# Minibinder mutations against a bacterial NUDIX domain-containing protein

The binder covers a surface of strands and loops on its target, a bacterial NUDIX domain-containing protein. This surface is rich in lysine, with exposed hydrophobic side chains and a few acidic ones among the positive charges. The starting design is a helical minibinder of 79 residues.

Target sequence: MIYLYLVVSMISIVQSAGGIVYYLGTDGEPKYLLIKRHALSGKIEWVAPKGKIQKGEKIEDAALREVSEECGIPLKYLKLRQKVGMTSLRSSETKKGHLDKDVTYFLMKYEGDPSQIHVTDGEGYIGIYKWADIQQVLGLLYYEDIRELIRKSYLMIKEERKNRSIQQDFLKKLG

Starting binder: QVMTEEELAEEIIEDFERGELTEAELVMELLLAASDEPFDLEEAEKLDAEDPEDRARIVAFVLRTGIRRAREFLRRLAQ

Computed backbone of the complex, before any changes:
């Protein structure tokens, strides 16, 4: 057991961060930002924005930066809410070593104009985005792990709205 | 003991430059090192870096990951 833990601690882990980005529609429901790209298989897929954490960068800052860069969103319009969770990829062993890769996703409220998204075009990205409601986003994402994070995020959004309403009612009573 | 993706990519590229890897092996090794998103490992293992279509997919995937050394090197190889 201790020997196994020492062996596992020697495995390199690559850390990435991304955003589950939403705005609230006029119906009070979240619309989620997805971007379009070519999958490794050659198929077209919809994904949430994400990318690698840079040296010395806090993971929250990496998530915000990657969303900002990939979607053309000024940082001032991205309000980081809370960590939603993580997805993992376990790579085949290379000739030079073994890498495990994790992506941590943060819930982010977009407070800008939904029509002002400028997605990267090139290197497998197609320059296309969509704001998807909960039913659409769960149908468009290929992988179950990210779909589970979307479901979790939906509950988080509803809980945050409930708590804000209670807090504002309380503050009004104090007057 | 923790190696960065850039350091791993540099070692893979050095192996290629020393003649220890074919170009197809280089591209496949960079795919394995560069991948930072979920994908089916069985599907990845079916890809043949000698096949131009599979090669183009692998290269595009590597270019998306932001490993700067690998991106610059692969672009120069395409010239």
């Amino acid at each position: 057991m201790i020997y196994l833990y020492l062996v596992v601690s020697m495995i390199s882990i690559v850390q990435s961060a991304g955003g589950i980005v939403y705005y609230l529609g006029t119906d009070g429901e979240p619309k989620y930002l997805l971007i379009k790209r070519h999958a490794l298989s050659g198929k077209i897929e919809w994904v949430a924005p994400k990318g690698k954490i840079q040296k010395g960068e806090k993971i929250e800052d990496a998530a915000l930066r990657e969303v900002s860069e990939e979607c053309g969103i000024p940082l001032k319009y991205l309000k980081l809410r809370q960590k939603v969770g993580m997805t993992s990829l376990r790579s085949s062993e290379t000739k030079k070593g073994h890498l495990d890769k994790d992506v941590t996703y943060f819930l982010m409220k977009y407070e800008g104009d939904p029509s002002q998204i400028h997605v990267t075009d090139g290197e497998g990205y197609i320059g296309i985005y969509k704001w998807a409601d909960i039913q659409q986003v769960l149908g468009l994402l290929y992988y179950e792990d990210i779909r589970e994070l979307i479901r979790k995020s939906y509950l988080m959004i509803k809980e945050e709205r409930k708590n804000r309403s209670i807090q504002q009612d309380f503050l009004k009573k104090l007057g | 003991q923790v190696m960065t993706e850039e350091e791993l990519a540099e070692e893979i590229i050095e192996d290629f430059e020393r003649g220890e890897l074919t170009e197809a092996e280089l591209v496949m090794e960079l795919l394995l090192a560069a991948s930072d998103e979920p994908f089916d490992l069985e599907e990845a293992e079916k890809l043949d870096a000698e096949d131009p279509e599979d090669r183009a997919r692998i290269v595009a995937f590597v270019l998306r990951t932001g490993i700067r050394r690998a991106r610059e090197f692969l672009r120069r190889l395409a010239q």

All structures and binding outcomes here are computed predictions, not measurements. Each variant is built from and compared with the baseline, the best design up to that point.

## A44P+R75E

Binding with A44P+R75E is predicted to worsen greatly. Binder R75, in helix 5, forms a salt bridge with target E123, which glutamate would likely repel. Binder A44 only grazes target L40, but proline could distort helix 3. The variant has no reliable pose, so both explanations are inferences.

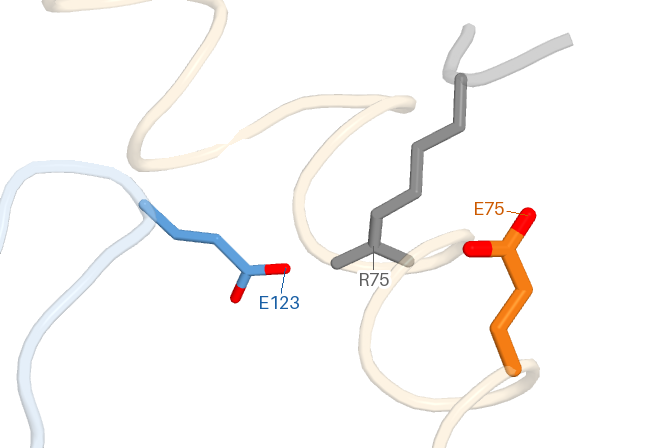
R75E near target E123, overlaid on the baseline pose, with the old side chain gray, the new one orange and the target blue. Only one of the repeated predictions is pictured each time, with dashes for its possible hydrogen bonds; the text counts only contacts that most of the models share.

## E29K+F39V+F61I

With E29K+F39V+F61I, predicted affinity decreases sharply. In the baseline, binder E29 in helix 2 rests against target T94 and K95, binder F39 brushes target Y143, and binder F61 meets target L40. The variant cannot be placed with confidence, but added positive charge beside a lysine and smaller hydrophobic side chains are plausible costs.

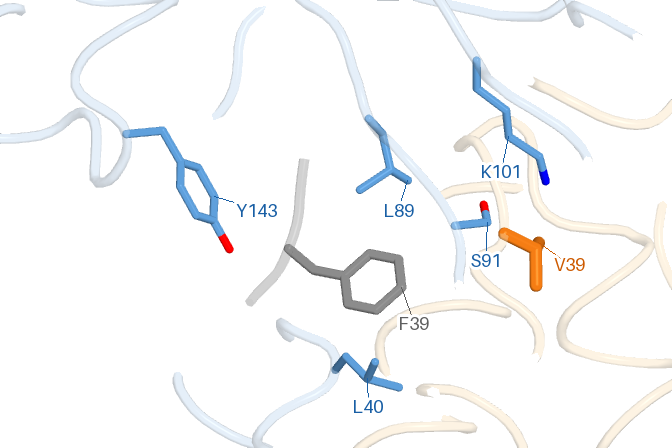
F39V overlaid on the baseline pose, with target L40, L89 and Y143.

## L8Y+D15K+E29H

The binder with L8Y+D15K+E29H is expected to bind less avidly than the baseline. In helix 1, binder L8 lies against target L99, and binder D15 pairs with target K96. D15K probably turns that attraction into repulsion, while E29H removes an acid beside target K95. The new contacts are uncertain.

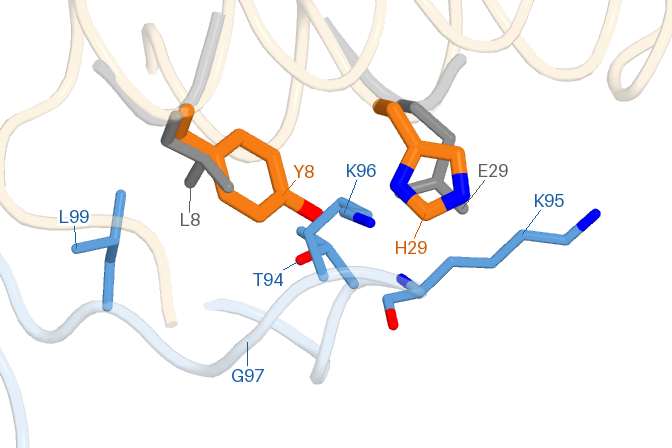
L8Y+E29H overlaid on the baseline pose, with target T94, K95, K96 and L99.

## P38S+L47V

For P38S+L47V, modeled binding gets worse. Binder P38, in helix 3, sits against target Y143, and binder L47, in a loop, against target L40. Both replacements may offer less hydrophobic surface, though no dependable pose confirms this.

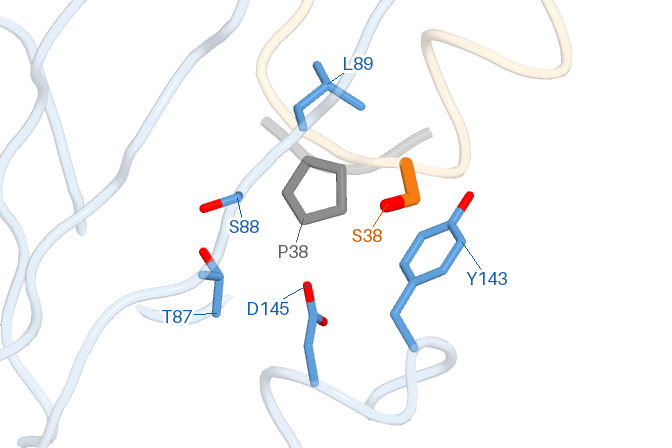
P38S with target T87, L89, Y143 and D145.

## L32T+R64N

As a result of L32T+R64N, much predicted affinity is lost. Binder L32 in helix 2 contacts target T94, and binder R64 in helix 4 lies along target G124 and Y125. The shorter replacements may not reach these residues, but the variant's placement is unresolved.

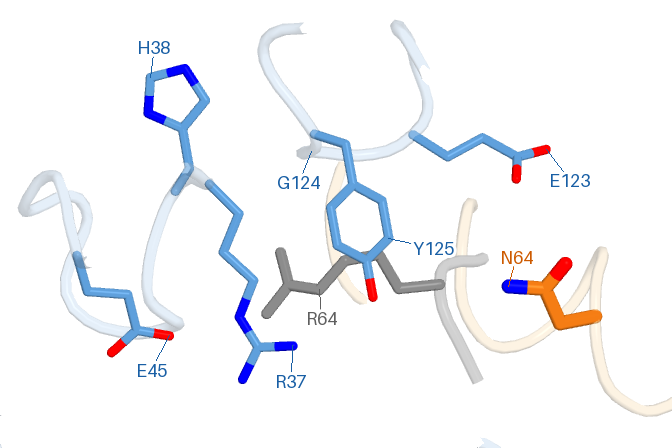
R64N overlaid on the baseline pose, with target H38, E123, G124 and Y125.

## P38V

Against the baseline, P38V is predicted to be worse. Valine keeps a nonpolar side chain at the position facing target Y143, yet yields no trustworthy pose. Together with the serine variant, this suggests that proline's ring shape or backbone restraint matters beyond hydrophobicity.

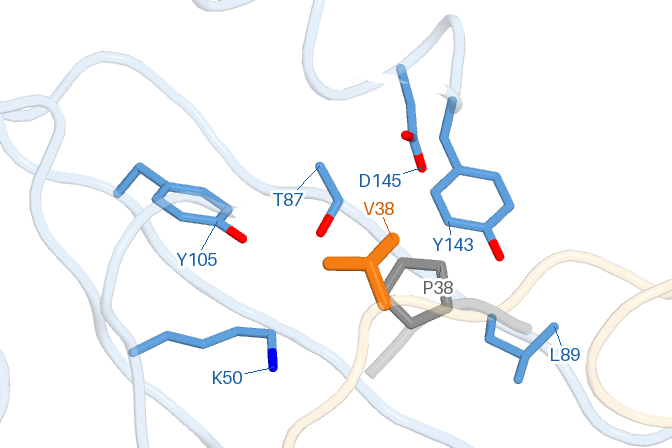
P38V with target K50, L89, Y105 and Y143.

## D36T+T65Y+R71Y

Computed binding with D36T+T65Y+R71Y worsens markedly. The mutations remove the charges behind two salt bridges, from binder loop residue D36 to target K52 and from binder R71 in helix 5 to target E123. Binder T65 has no steady target contact. Lost charge pairing is a reasonable explanation, although the new interface is undetermined.

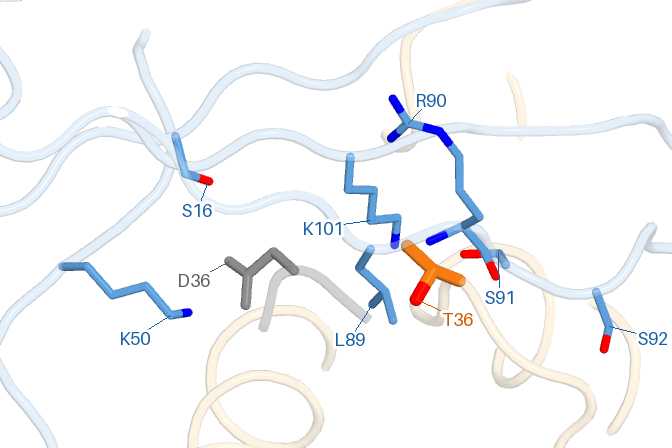
D36T overlaid on the baseline pose, with target S16, K50 and K101.

## E25P+L63H

With E25P+L63H, affinity is expected to fall steeply. Binder E25 and L63 only skim target K95 and E123, respectively, so the old contacts explain little, and the new ones cannot be assigned. Proline in helix 2 or histidine in helix 4 may instead disturb the binder's fold.

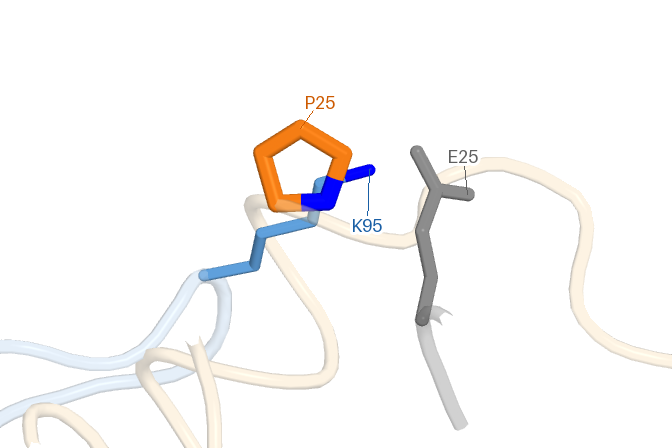
E25P overlaid on the baseline pose, with target K95.

## E5W+E11W+E37Q

The binder with E5W+E11W+E37Q is predicted to bind less avidly than the baseline. Each original glutamate forms salt bridges: binder E5 with target K52 and K101, binder E11 with target K96, and binder E37 with target R37 and K50. No clear pose emerges, and the neutral replacements presumably suit these basic patches less well.

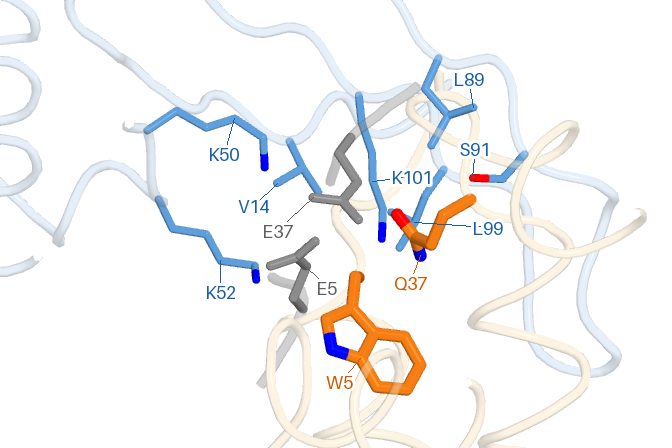
E5W+E37Q overlaid on the baseline pose, with target V14, K50, K52 and K101.

## D36L+L47F+R75K

When it comes to D36L+L47F+R75K, modeled binding gets much worse. D36L removes the acid paired with target K52, L47F adds bulk against target L40, and R75K keeps the charge facing target E123 but changes its geometry. With three mutations and no settled pose, the loss cannot be traced to any one.

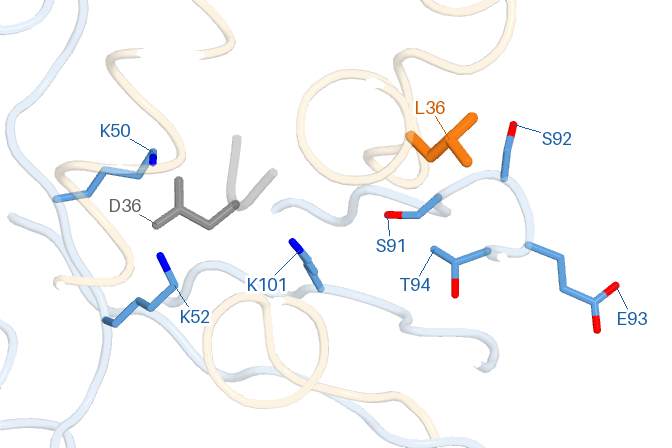
D36L overlaid on the baseline pose, with target K50, K52 and K101.

## R57Q

R57Q results in a large loss of predicted affinity. Binder R57, in helix 4, has only glancing contact with target L40 and S41, and the variant cannot be reliably positioned. The contacts do not explain an effect this large. The starting design remains the baseline.

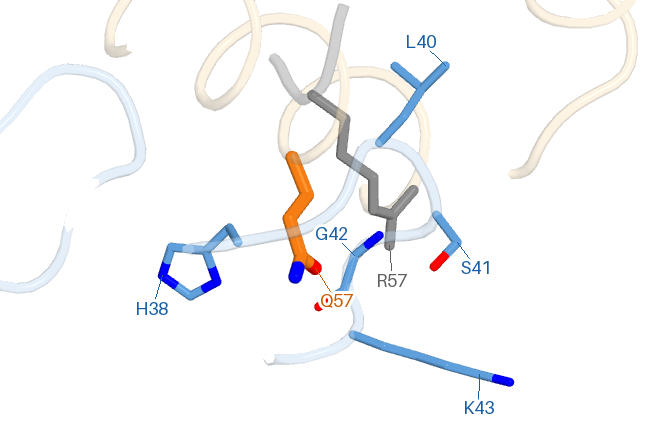
R57Q overlaid on the baseline pose, with target L40, S41 and K43.

## E37D+F39E+E43H

Against the baseline, E37D+F39E+E43H is predicted to be far better, and all three mutations are carried forward. Binder loop residue D37 keeps the salt bridges to target R37 and K50 and now also packs against that arginine. In helix 3, where phenylalanine only brushed target Y143, binder E39 contacts target A39, E45 and Y143 and hydrogen bonds to target S41 and Y143. Binder H43 settles against target L40 and S41, whereas its predecessor had no steady partner.

Closer engagement of helix 3 probably outweighs the costs, although no mutation is tested alone. Those costs include a second acid near target E45, lost packing of binder L32 on target T94, and a lost backbone hydrogen bond from binder D36 to target K50. Binder R57 meanwhile gains packing against target L40.

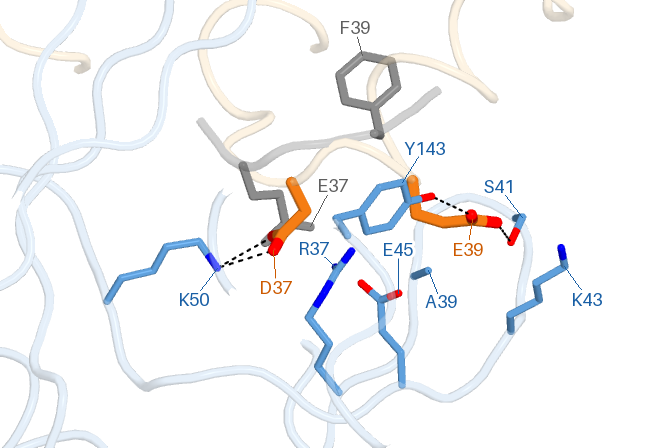
E37D+F39E with target R37, S41, E45, K50 and Y143.

## S35V+R57Q

Binding with S35V+R57Q is predicted to improve, and this variant becomes the baseline. Binder loop residue V35 keeps the backbone hydrogen bond to target K101, which needs no serine hydroxyl. Binder Q57 gives up packing against target L40 for a light touch on L40 and S41. Binder A34 gains a backbone hydrogen bond to target K52, and binder D36 packs against that lysine while trading a salt bridge with target K101 for one with target K50. Binder E39 loses its contacts with target A39 and S41.

Valine may favor a loop shape that fits the lysines better. However, R57Q alone was strongly unfavorable in the starting design, so either S35V compensates or the intervening mutations change its effect.

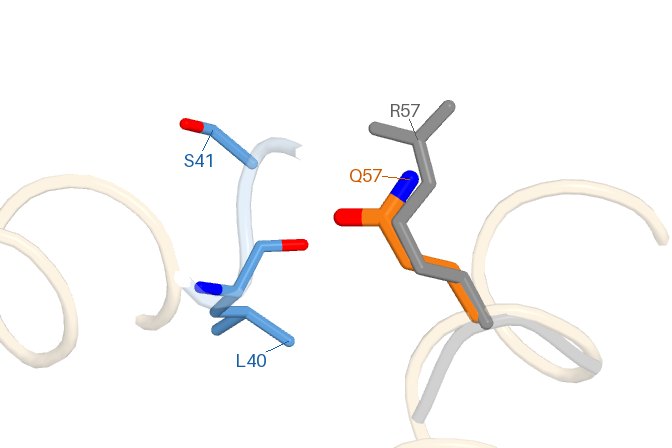
R57Q with target L40 and S41.

## A9V

With A9V, predicted affinity increases, and the mutation joins the baseline. Neither alanine nor valine at this helix 1 position makes steady contact with the target. Nearby, binder I12 gains packing against target K96, while binder D36 loses its salt bridge to target K52. The benefit may be indirect, perhaps through the seating of helix 1, but the contacts do not establish a cause.

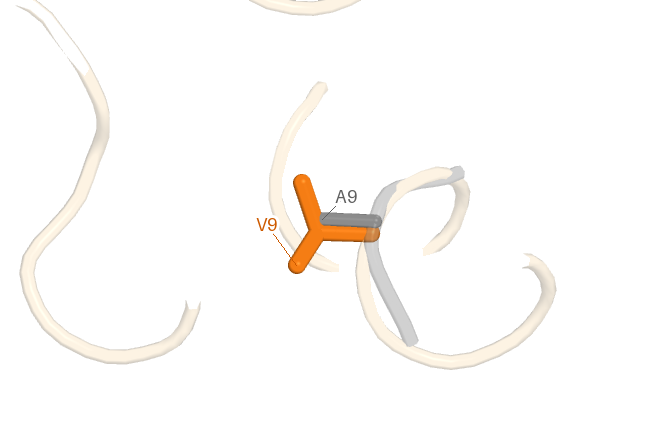
A9V, with no target residue close enough to be drawn.

## P38M+H43S

The binder with P38M+H43S is expected to bind far less avidly than the baseline, and neither mutation is kept. In the baseline, binder P38 nests against target L89 and Y143, and binder H43 against target L40 and S41. Flexible methionine and small serine may loosen helix 3 at both points, though the variant's pose is uncertain.

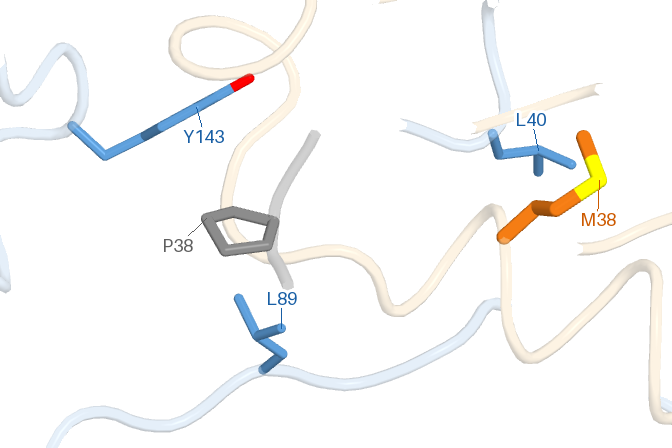
P38M overlaid on the baseline pose, with target L40, L89 and Y143.

## The final design and the target's preferences

The best design is A9V+S35V+E37D+F39E+E43H+R57Q. It is predicted to bind far better than the starting design, and its interface is modeled with confidence.

Final binder: QVMTEEELVEEIIEDFERGELTEAELVMELLLAAVDDPEDLEHAEKLDAEDPEDRAQIVAFVLRTGIRRAREFLRRLAQ

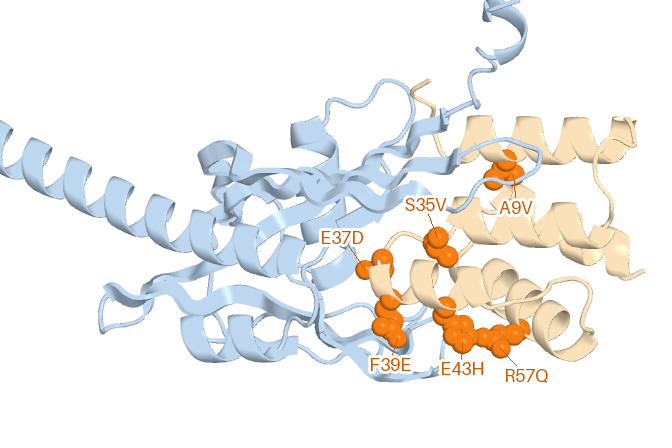
The final complex, with the target pale blue, the binder pale orange and the side chains that differ from the start as orange spheres.

The predictions favor acidic side chains facing the target's basic residues. Binder E5 pairs with target K52, binder E11 and D15 with target K96, and binder D37 with target R37 and K50. Binder D36 lies against target K50 and K52, while the backbone of binder residues 32 to 35 hydrogen bonds to target K52 and K101.

They also favor a closely fitted helix 3, with proline at binder position 38 against target L89 and Y143, glutamate at 39 bonding to target Y143 and K43, and histidine at 43 against target L40 and S41. Hydrophobic binder residues L31 and F61 further cover target L40. Valine is favored at binder position 9, whereas support for binder V35, D37, E39 and H43 comes only from combined mutations.

The predictions argue against replacing binder P38, stripping acids that face target lysines, and adding proline at binder helix positions 25 or 44. Variants that alter binder R64, R71 or R75, near the target's E123 loop, also fare poorly. Except for P38, these cautions rest on combined mutations, and R57Q shows that the same mutation can appear in both weaker and stronger predicted binders.